Target, KHG/KDPG aldolase from Actinomycetes: MPPAPAPSPDPLLTALRRHRLVAILRTRTEAPLLDVIRVLADAGVRIVEVTVPTPGSTGAIRTAAAELGPEVLVGAGTVTRAEEVTRTAEAGGRFIVCPHTDPALIGAARAAGLGSLPGAYTPTEALTAWRCSASAVKIFPASQLGPRYVADLAAPLPDLPVVPTGGVEVCDIAPYREAGATAVAVSSPLIGDALAGGSLAELHRRARRYVHAAEGAPV

Starting nanobody, numbered sequentially along the chain: QLQLVESGGGLVQPGGSLRLSCEASGFNVSDYSMYWYRQAPGKQRELVAFIIRSGIIDYADSVKGRFTISRDNAKNTVYLQMNSLRPEDTAIYYCVTRELTFDGTEDYWGKGTPVTVSS

Co-folded model of the target and the binder:
Amino acid sequence: MPPAPAPSPDPLLTALRRHRLVAILRTRTEAPLLDVIRVLADAGVRIVEVTVPTPGSTGAIRTAAAELGPEVLVGAGTVTRAEEVTRTAEAGGRFIVCPHTDPALIGAARAAGLGSLPGAYTPTEALTAWRCSASAVKIFPASQLGPRYVADLAAPLPDLPVVPTGGVEVCDIAPYREAGATAVAVSSPLIGDALAGGSLAELHRRARRYVHAAEGAPV
Amino acid sequence: QLQLVESGGGLVQPGGSLRLSCEASGFNVSDYSMYWYRQAPGKQRELVAFIIRSGIIDYADSVKGRFTISRDNAKNTVYLQMNSLRPEDTAIYYCVTRELTFDGTEDYWGKGTPVTVSS
Repeated sequence: MPPAPAPSPDPLLTALRRHRLVAILRTRTEAPLLDVIRVLADAGVRIVEVTVPTPGSTGAIRTAAAELGPEVLVGAGTVTRAEEVTRTAEAGGRFIVCPHTDPALIGAARAAGLGSLPGAYTPTEALTAWRCSASAVKIFPASQLGPRYVADLAAPLPDLPVVPTGGVEVCDIAPYREAGATAVAVSSPLIGDALAGGSLAELHRRARRYVHAAEGAPV
Repeated sequence: QLQLVESGGGLVQPGGSLRLSCEASGFNVSDYSMYWYRQAPGKQRELVAFIIRSGIIDYADSVKGRFTISRDNAKNTVYLQMNSLRPEDTAIYYCVTRELTFDGTEDYWGKGTPVTVSS
């Protein structure tokens, strides 16, 4: 039997390792999603998640994916159903993010050519997600776990790429990186009130701070 | 050779106006994000205004309603119209653009044009 060909690089994992930052757009009301995504991308954010419950999320993903090109990965978050995976792929999205570990959703993402970032709270969930070929594992909610948990998880599972998510602020980026996180995912502390009509100049300033911190620069 | 040359700074009384100009060479201002930053004595540089590549314009809260950024593509120039000037607007004003590369971003700064607002 011939040996299997070497697997292609996972574009989401590659981007996570390079850029170390995911911005999450989440709101329950109509919001200027595309303008916020454009400002984030201009500031240097390269991985953007728009949650499925956010009004207009699929349309924003479609337009952003077409407009920003392959250097900016746009994906759907809070994915809990297989049809949402299909919808994301059809919109030109590049990845899905789940709050939980569901092997069927991870498999569906892989079959659609998408990266996946399933959520895990425990080592069993994290290892399950990784063995299902997730791109990386979202450690969620990170506000309940912290960098010490990430370091403790990394001791038995040193090759597991993890992305702490939930309550992560700019000052947390260096501690999580030192604990072994591959990247962090940030919502409210980065986005502020921009989805509620707040200043895009302030959003740009905050995003520049997060990008610099993710690259290892002092905040 | 991306180059940015600012002009139009000077001494002005409170309540006065100035228009700063930034002439670009080596690229078209219509294809790049363009920023105005300022640095007051003893302070960090702060973003004042931008036109990003998609055309979105915004301002720092401290200057919103008083300052207007614009561009003239035929002259390859970006402007900052500064009205109702205050002493706290005293700073060196910089025109900035940013180039995105595979290795990250590279910022290009002009030499700056000083603005002094005092009676």

All structures and substitution effects are inferred from computational predictions, not measured.

## Step 1: S33R, D107Y

With S33R and D107Y, the modelled interface deteriorates sharply, and the starting design remains the incumbent. S33 in CDR1 hydrogen-bonds to target D42, while D107 in CDR3 only grazes target R208. Arginine may be too bulky for the serine's place, but the variant has no reliable pose to inspect.

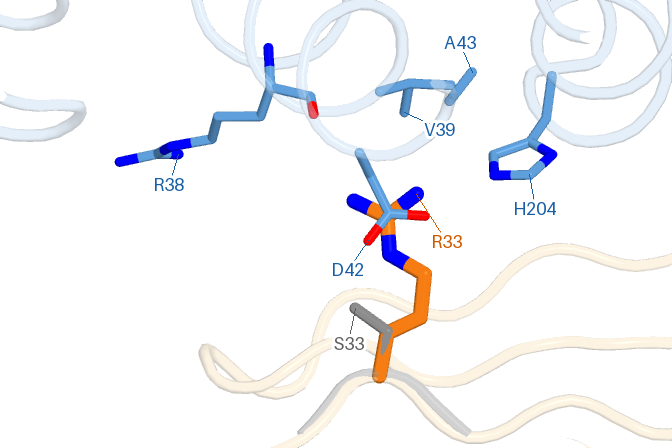
S33R overlaid on the earlier pose near target D42 and H204, with the old side chain gray, the new one orange and target residues blue. The close-ups each come from a single predicted structure, whose polar contacts are dashed; a bond that most other predictions lack is treated as absent in the text.

## Step 2: L100N, F102W

L100N and F102W, both in CDR3, are predicted to strengthen binding. Where leucine hardly reaches target R46, asparagine hydrogen-bonds to it and to the target's D42 backbone. The larger ring at 102 keeps phenylalanine's packing against target E71 and adds A15, H19 and L73, while its backbone hydrogen-bonds to H19. Binder R53 also gains a salt bridge to target E71. Either substitution could be responsible, and both carry forward.

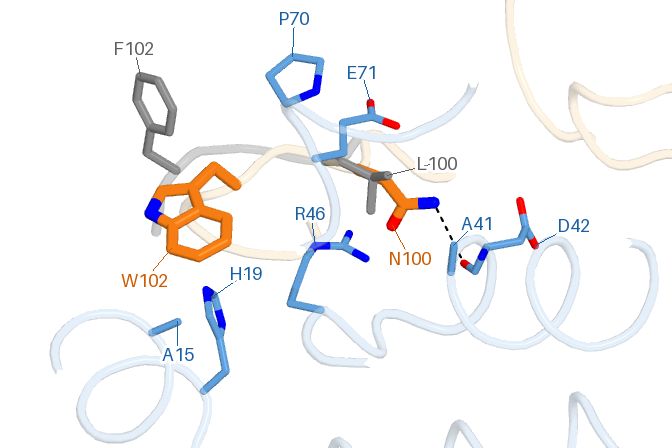
L100N and F102W near target H19, D42, R46 and E71, with the old binder overlaid on the new pose.

## Step 3: F50Y, S54R

Predicted binding weakens greatly with F50Y and S54R in CDR2, so both are dropped. F50 rests against target L200, A201 and H204, and S54 against target R38. The variant cannot be placed confidently; a hydroxyl in a largely nonpolar patch and repulsion between arginines are both plausible causes.

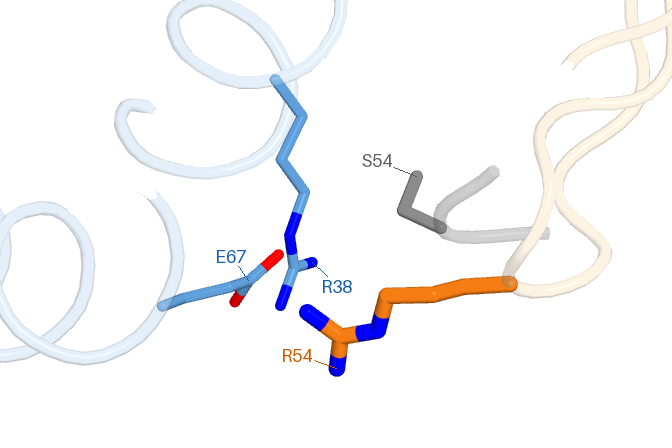
S54R overlaid on the earlier pose near target R38 and E67.

## Step 4: T105I

T105I in CDR3 improves the modelled interface and joins the incumbent. Threonine only skims target G44, R46 and R208, whereas isoleucine packs against G44. This closer fit may outweigh the losses elsewhere: binder Y35 stops packing against target H204, and binder D107 loses its salt bridge to target R208.

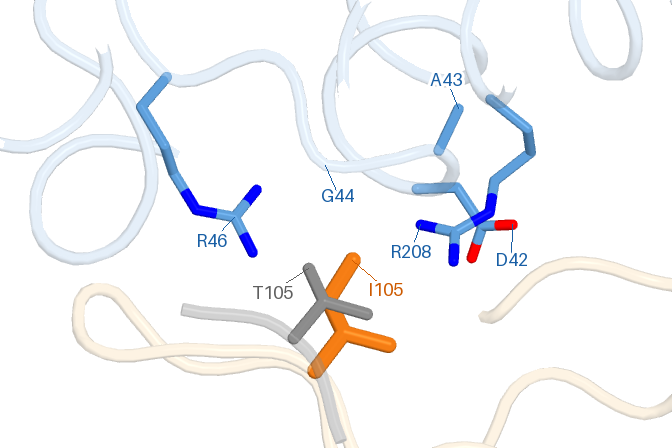
T105I beside target G44, R46 and R208.

## Step 5: R98N, T101W

R98N and T101W in CDR3 leave predicted binding about the same, and the incumbent stays. N98 gives up packing against target R208 but removes a close pairing of positive charges. Position 101 hydrogen-bonds to target R46 through its backbone with either side chain. Other changes may cancel: the contacts lost in step 4 return, but binder N100 loses its bond to the target's A41 backbone.

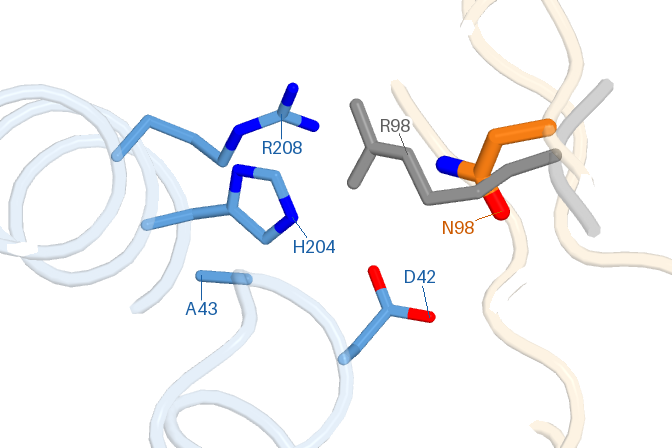
R98N near target D42, H204 and R208.

## Step 6: R53L, N100V

The modelled interface deteriorates with R53L and N100V, and neither is kept. Leucine in CDR2 cannot maintain the salt bridge to target E71. Valine loses asparagine's hydrogen bonds to target R46 and the A41 and D42 backbones, and binder T101 and W102 also disengage from R46. This region appears to need polar partners.

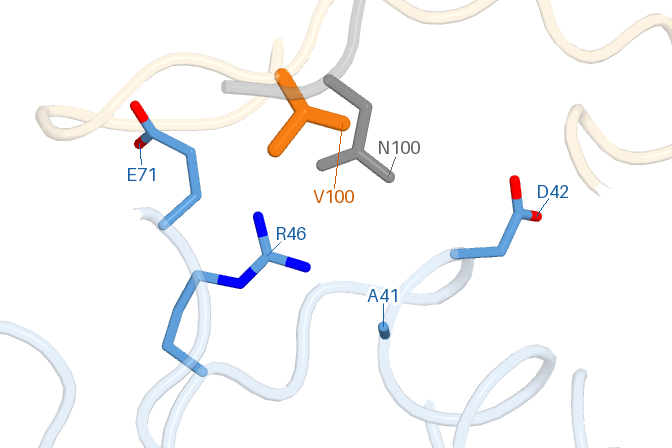
N100V near target A41, D42 and R46.

## Step 7: S54L, N100E

Together, S54L and N100E are predicted to weaken binding greatly, leaving the incumbent in place. L54 still packs against target R38. E100 trades asparagine's hydrogen bonds for a salt bridge to target R46, but sits near the negative target E71, which loses its bridge to binder R53. Glutamate also cannot donate hydrogen bonds to backbone carbonyls, a likely further cost.

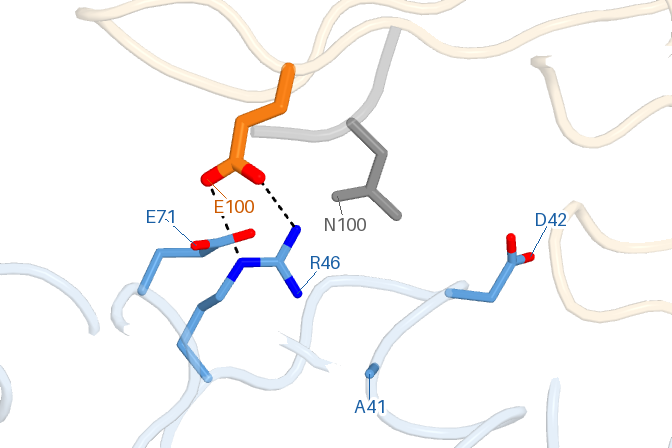
N100E among target A41, D42, R46 and E71.

## Step 8: I56V

I56V in CDR2 weakens predicted binding and is discarded. Valine retains the packing against target D35 and R38 but no longer reaches V39. As the only substitution, it suggests that isoleucine's extra carbon helps fill the space along this helix.

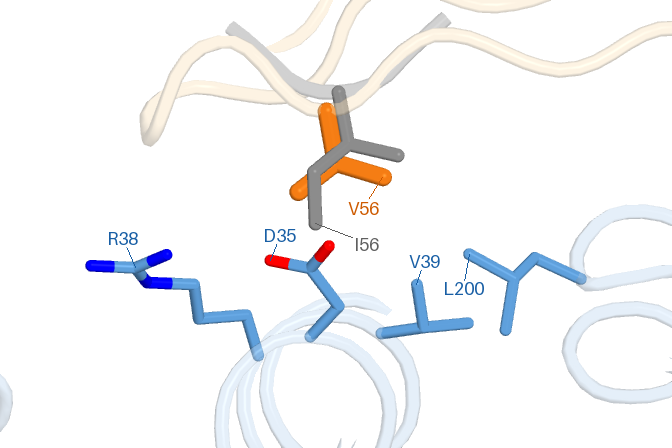
I56V beside target D35, R38 and V39.

## Step 9: G104S, I105N

With G104S and I105N in CDR3, the modelled interface improves. Glycine makes little contact, whereas the S104 backbone hydrogen-bonds to target R46. N105 exchanges packing against target G44 for a hydrogen bond to E215 and, through its own backbone, another to R208. Binder Y35, N100 and D103 gain packing against target H204, D42 and R18, respectively. The loop seems better seated, and the pair enters the incumbent.

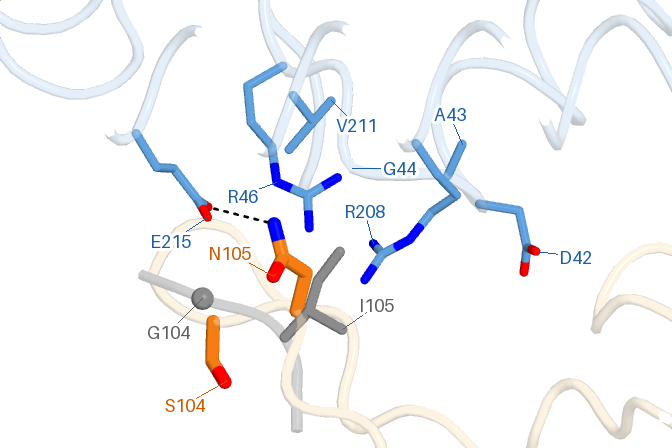
G104S and I105N near target G44, R46, R208 and E215.

## Step 10: F50R, T101Q

F50R with T101Q makes the modelled interface deteriorate severely, and the incumbent holds. No dependable pose emerges. T101 binds target R46 through its backbone, which glutamine could also do, so suspicion falls on replacing the ring against target L200, A201 and H204 with a charged side chain.

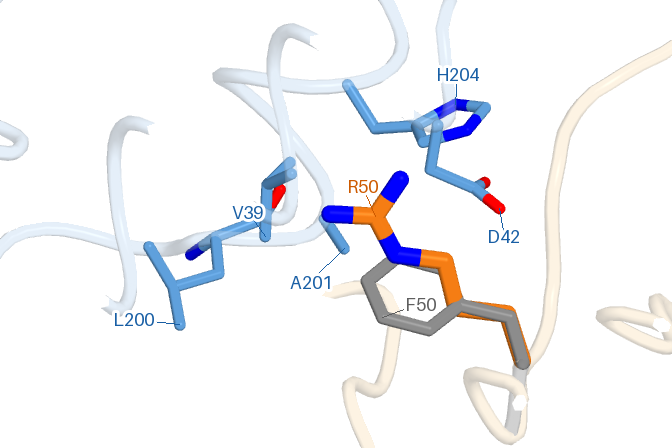
F50R overlaid on the earlier pose near target L200, A201 and H204.

## Step 11: F50H, D103L

After F50H and D103L, binding is predicted to be far weaker, and neither carries forward. Histidine offers the target's L200 patch a smaller, more polar ring, while leucine in CDR3 cannot reproduce D103's salt bridge to target R18. Either could matter, but the variant's placement is too uncertain to say.

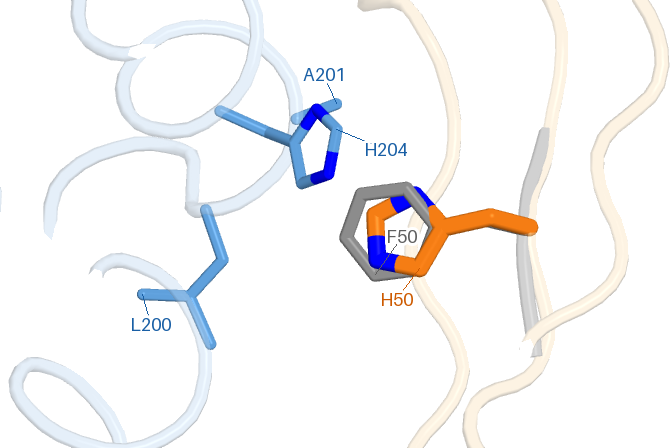
F50H overlaid on the earlier pose beside target L200, A201 and H204.

## Step 12: I52D, S54F

The CDR2 substitutions I52D and S54F sharply weaken predicted binding and are set aside. I52 lies against target R38, V39 and D42, so aspartate would remove nonpolar surface and bring a negative charge near D42. Phenylalanine might crowd target R38 where serine fits. Without a trustworthy pose, both explanations are tentative.

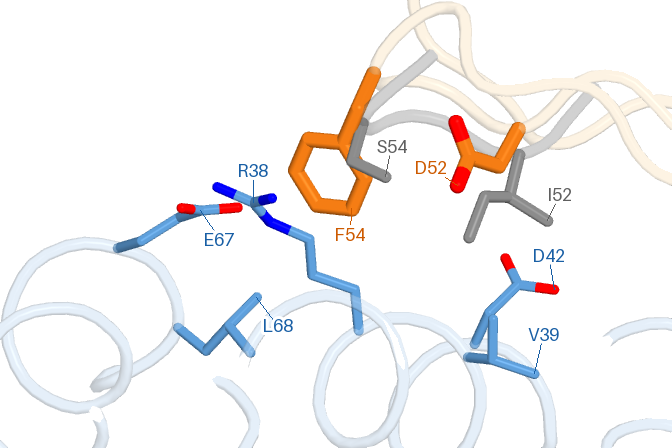
I52D and S54F overlaid on the earlier pose near target R38, V39 and D42.

## Step 13: F50E, I52L

Combining F50E and I52L causes a large deterioration in the modelled interface, so the incumbent is unchanged. The binding geometry is unresolved. Burying glutamate against target L200 and A201 is probably costly, though leucine's different branching could also disturb the fit at target V39.

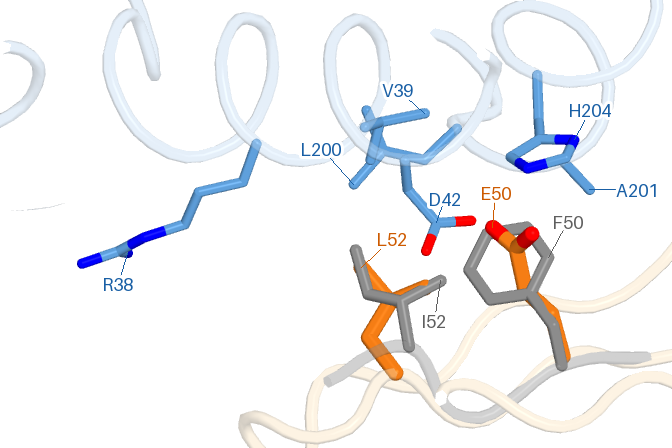
F50E and I52L overlaid on the earlier pose near target V39, D42, L200 and H204.

## Step 14: R53T, N100R

R53T and N100R are predicted to weaken binding substantially and are not retained. T53 loses the salt bridge to target E71 and finds no steady partner. R100 forms a salt bridge to target D42 and still bonds to its backbone, but loses the A41 bond and brings positive charge close to R46. As with glutamate, a charge here attracts one neighbor and probably repels another.

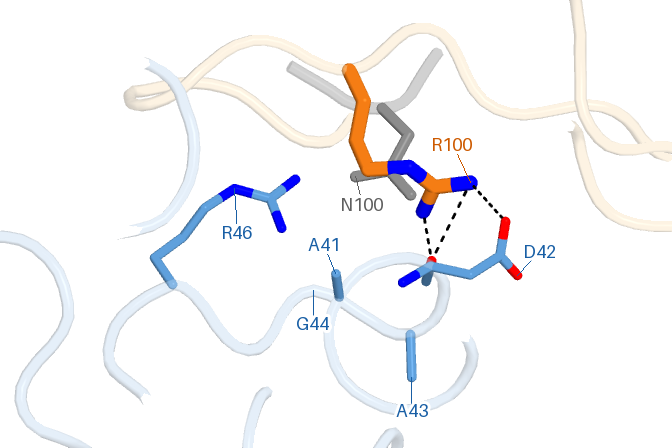
N100R near target A41, D42 and R46.

## Step 15: R53N, W102L

Under R53N and W102L, the modelled interface deteriorates steeply, and the incumbent stands. Tryptophan spans target A15, H19, R46, E71, V72 and L73 and hydrogen-bonds to H19; leucine merely brushes E71. N53 also forfeits the salt bridge to E71, so the missing ring may be only part of the cause.

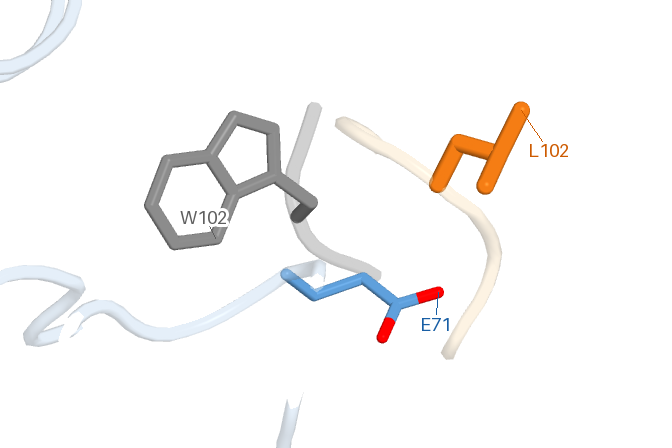
W102L near target E71, with the old binder overlaid on the new pose.

## Step 16: R53N, D58N

Pairing R53N with D58N in CDR2 greatly weakens predicted binding, and both are rejected. The bridge to target E71 disappears again. D58 packs against target L200 and A201 and hydrogen-bonds to their backbones, while N58 keeps only the L200 packing and the A201 bond. A carboxylate may better suit these backbone amides at the start of a helix.

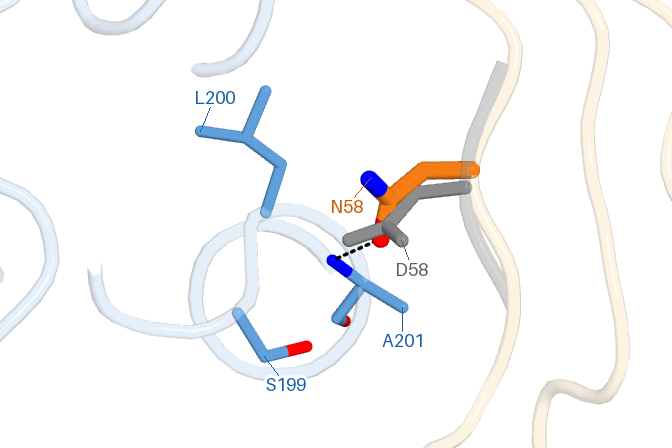
D58N beside target S199, L200 and A201.

## Step 17: Y35L, N100E

Y35L and N100E give a far poorer modelled interface, with no convincing pose, and the incumbent remains. Y35 in CDR1 packs against target H204 and hydrogen-bonds to D42, a bond leucine cannot make. Glutamate would also disrupt N100's bonds to the target backbone, plausibly compounding the loss.

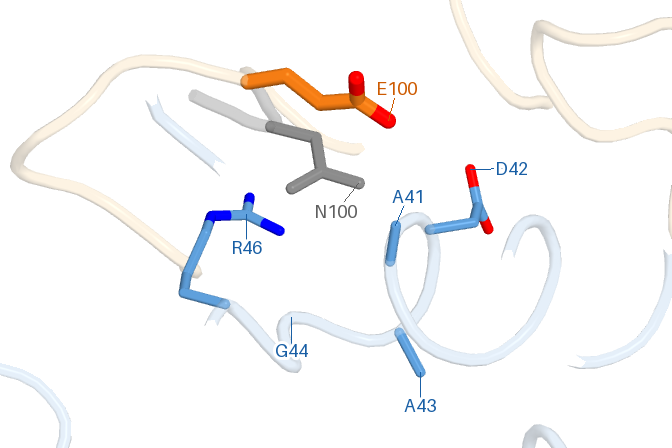
N100E near target A41, D42 and R46.

## Final design

The best design comes from step 9 and carries L100N, F102W, G104S and T105N, all in CDR3. Its interface is modelled with confidence, and it is predicted to bind far better than the starting nanobody.

Final sequence: QLQLVESGGGLVQPGGSLRLSCEASGFNVSDYSMYWYRQAPGKQRELVAFIIRSGIIDYADSVKGRFTISRDNAKNTVYLQMNSLRPEDTAIYYCVTRENTWDSNEDYWGKGTPVTVSS

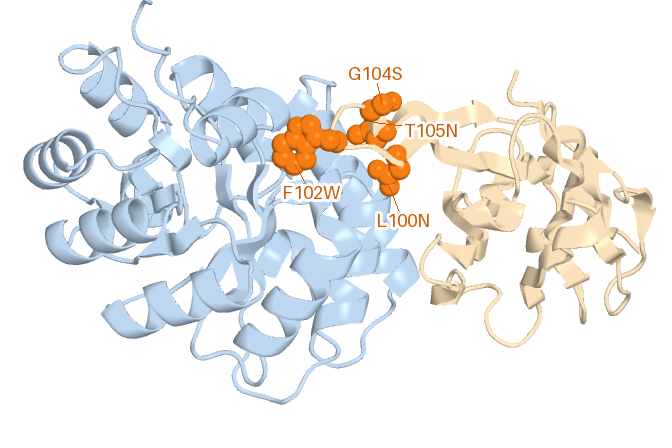
The final complex, with the target pale blue, the binder pale orange and side chains that differ from the start as orange spheres.

The predictions favor preserving the CDR1 and CDR2 contacts. Nonpolar F50 covers target L200, A201 and H204, while I52 and I56 lie along the helix bearing target R38. The hydroxyls of S33 and Y35 bond to target D42, acidic D58 meets the target's L200 and A201 backbones, and basic R53 pairs with target E71.

In CDR3, they favor a neutral hydrogen-bonding amide at 100 for target A41, D42 and R46, and a large aromatic at 102 for the surface around target H19 and L73. Acidic D103 complements target R18, and small, polar S104 and N105 engage target R46, R208 and E215, partly through their own backbones.

The predictions disfavor more polar or charged residues at 50, shortening I56, removing the charge at 53, and charged or purely nonpolar residues at 100. Apart from I56V, these warnings rest on paired substitutions, so each position's share remains an inference.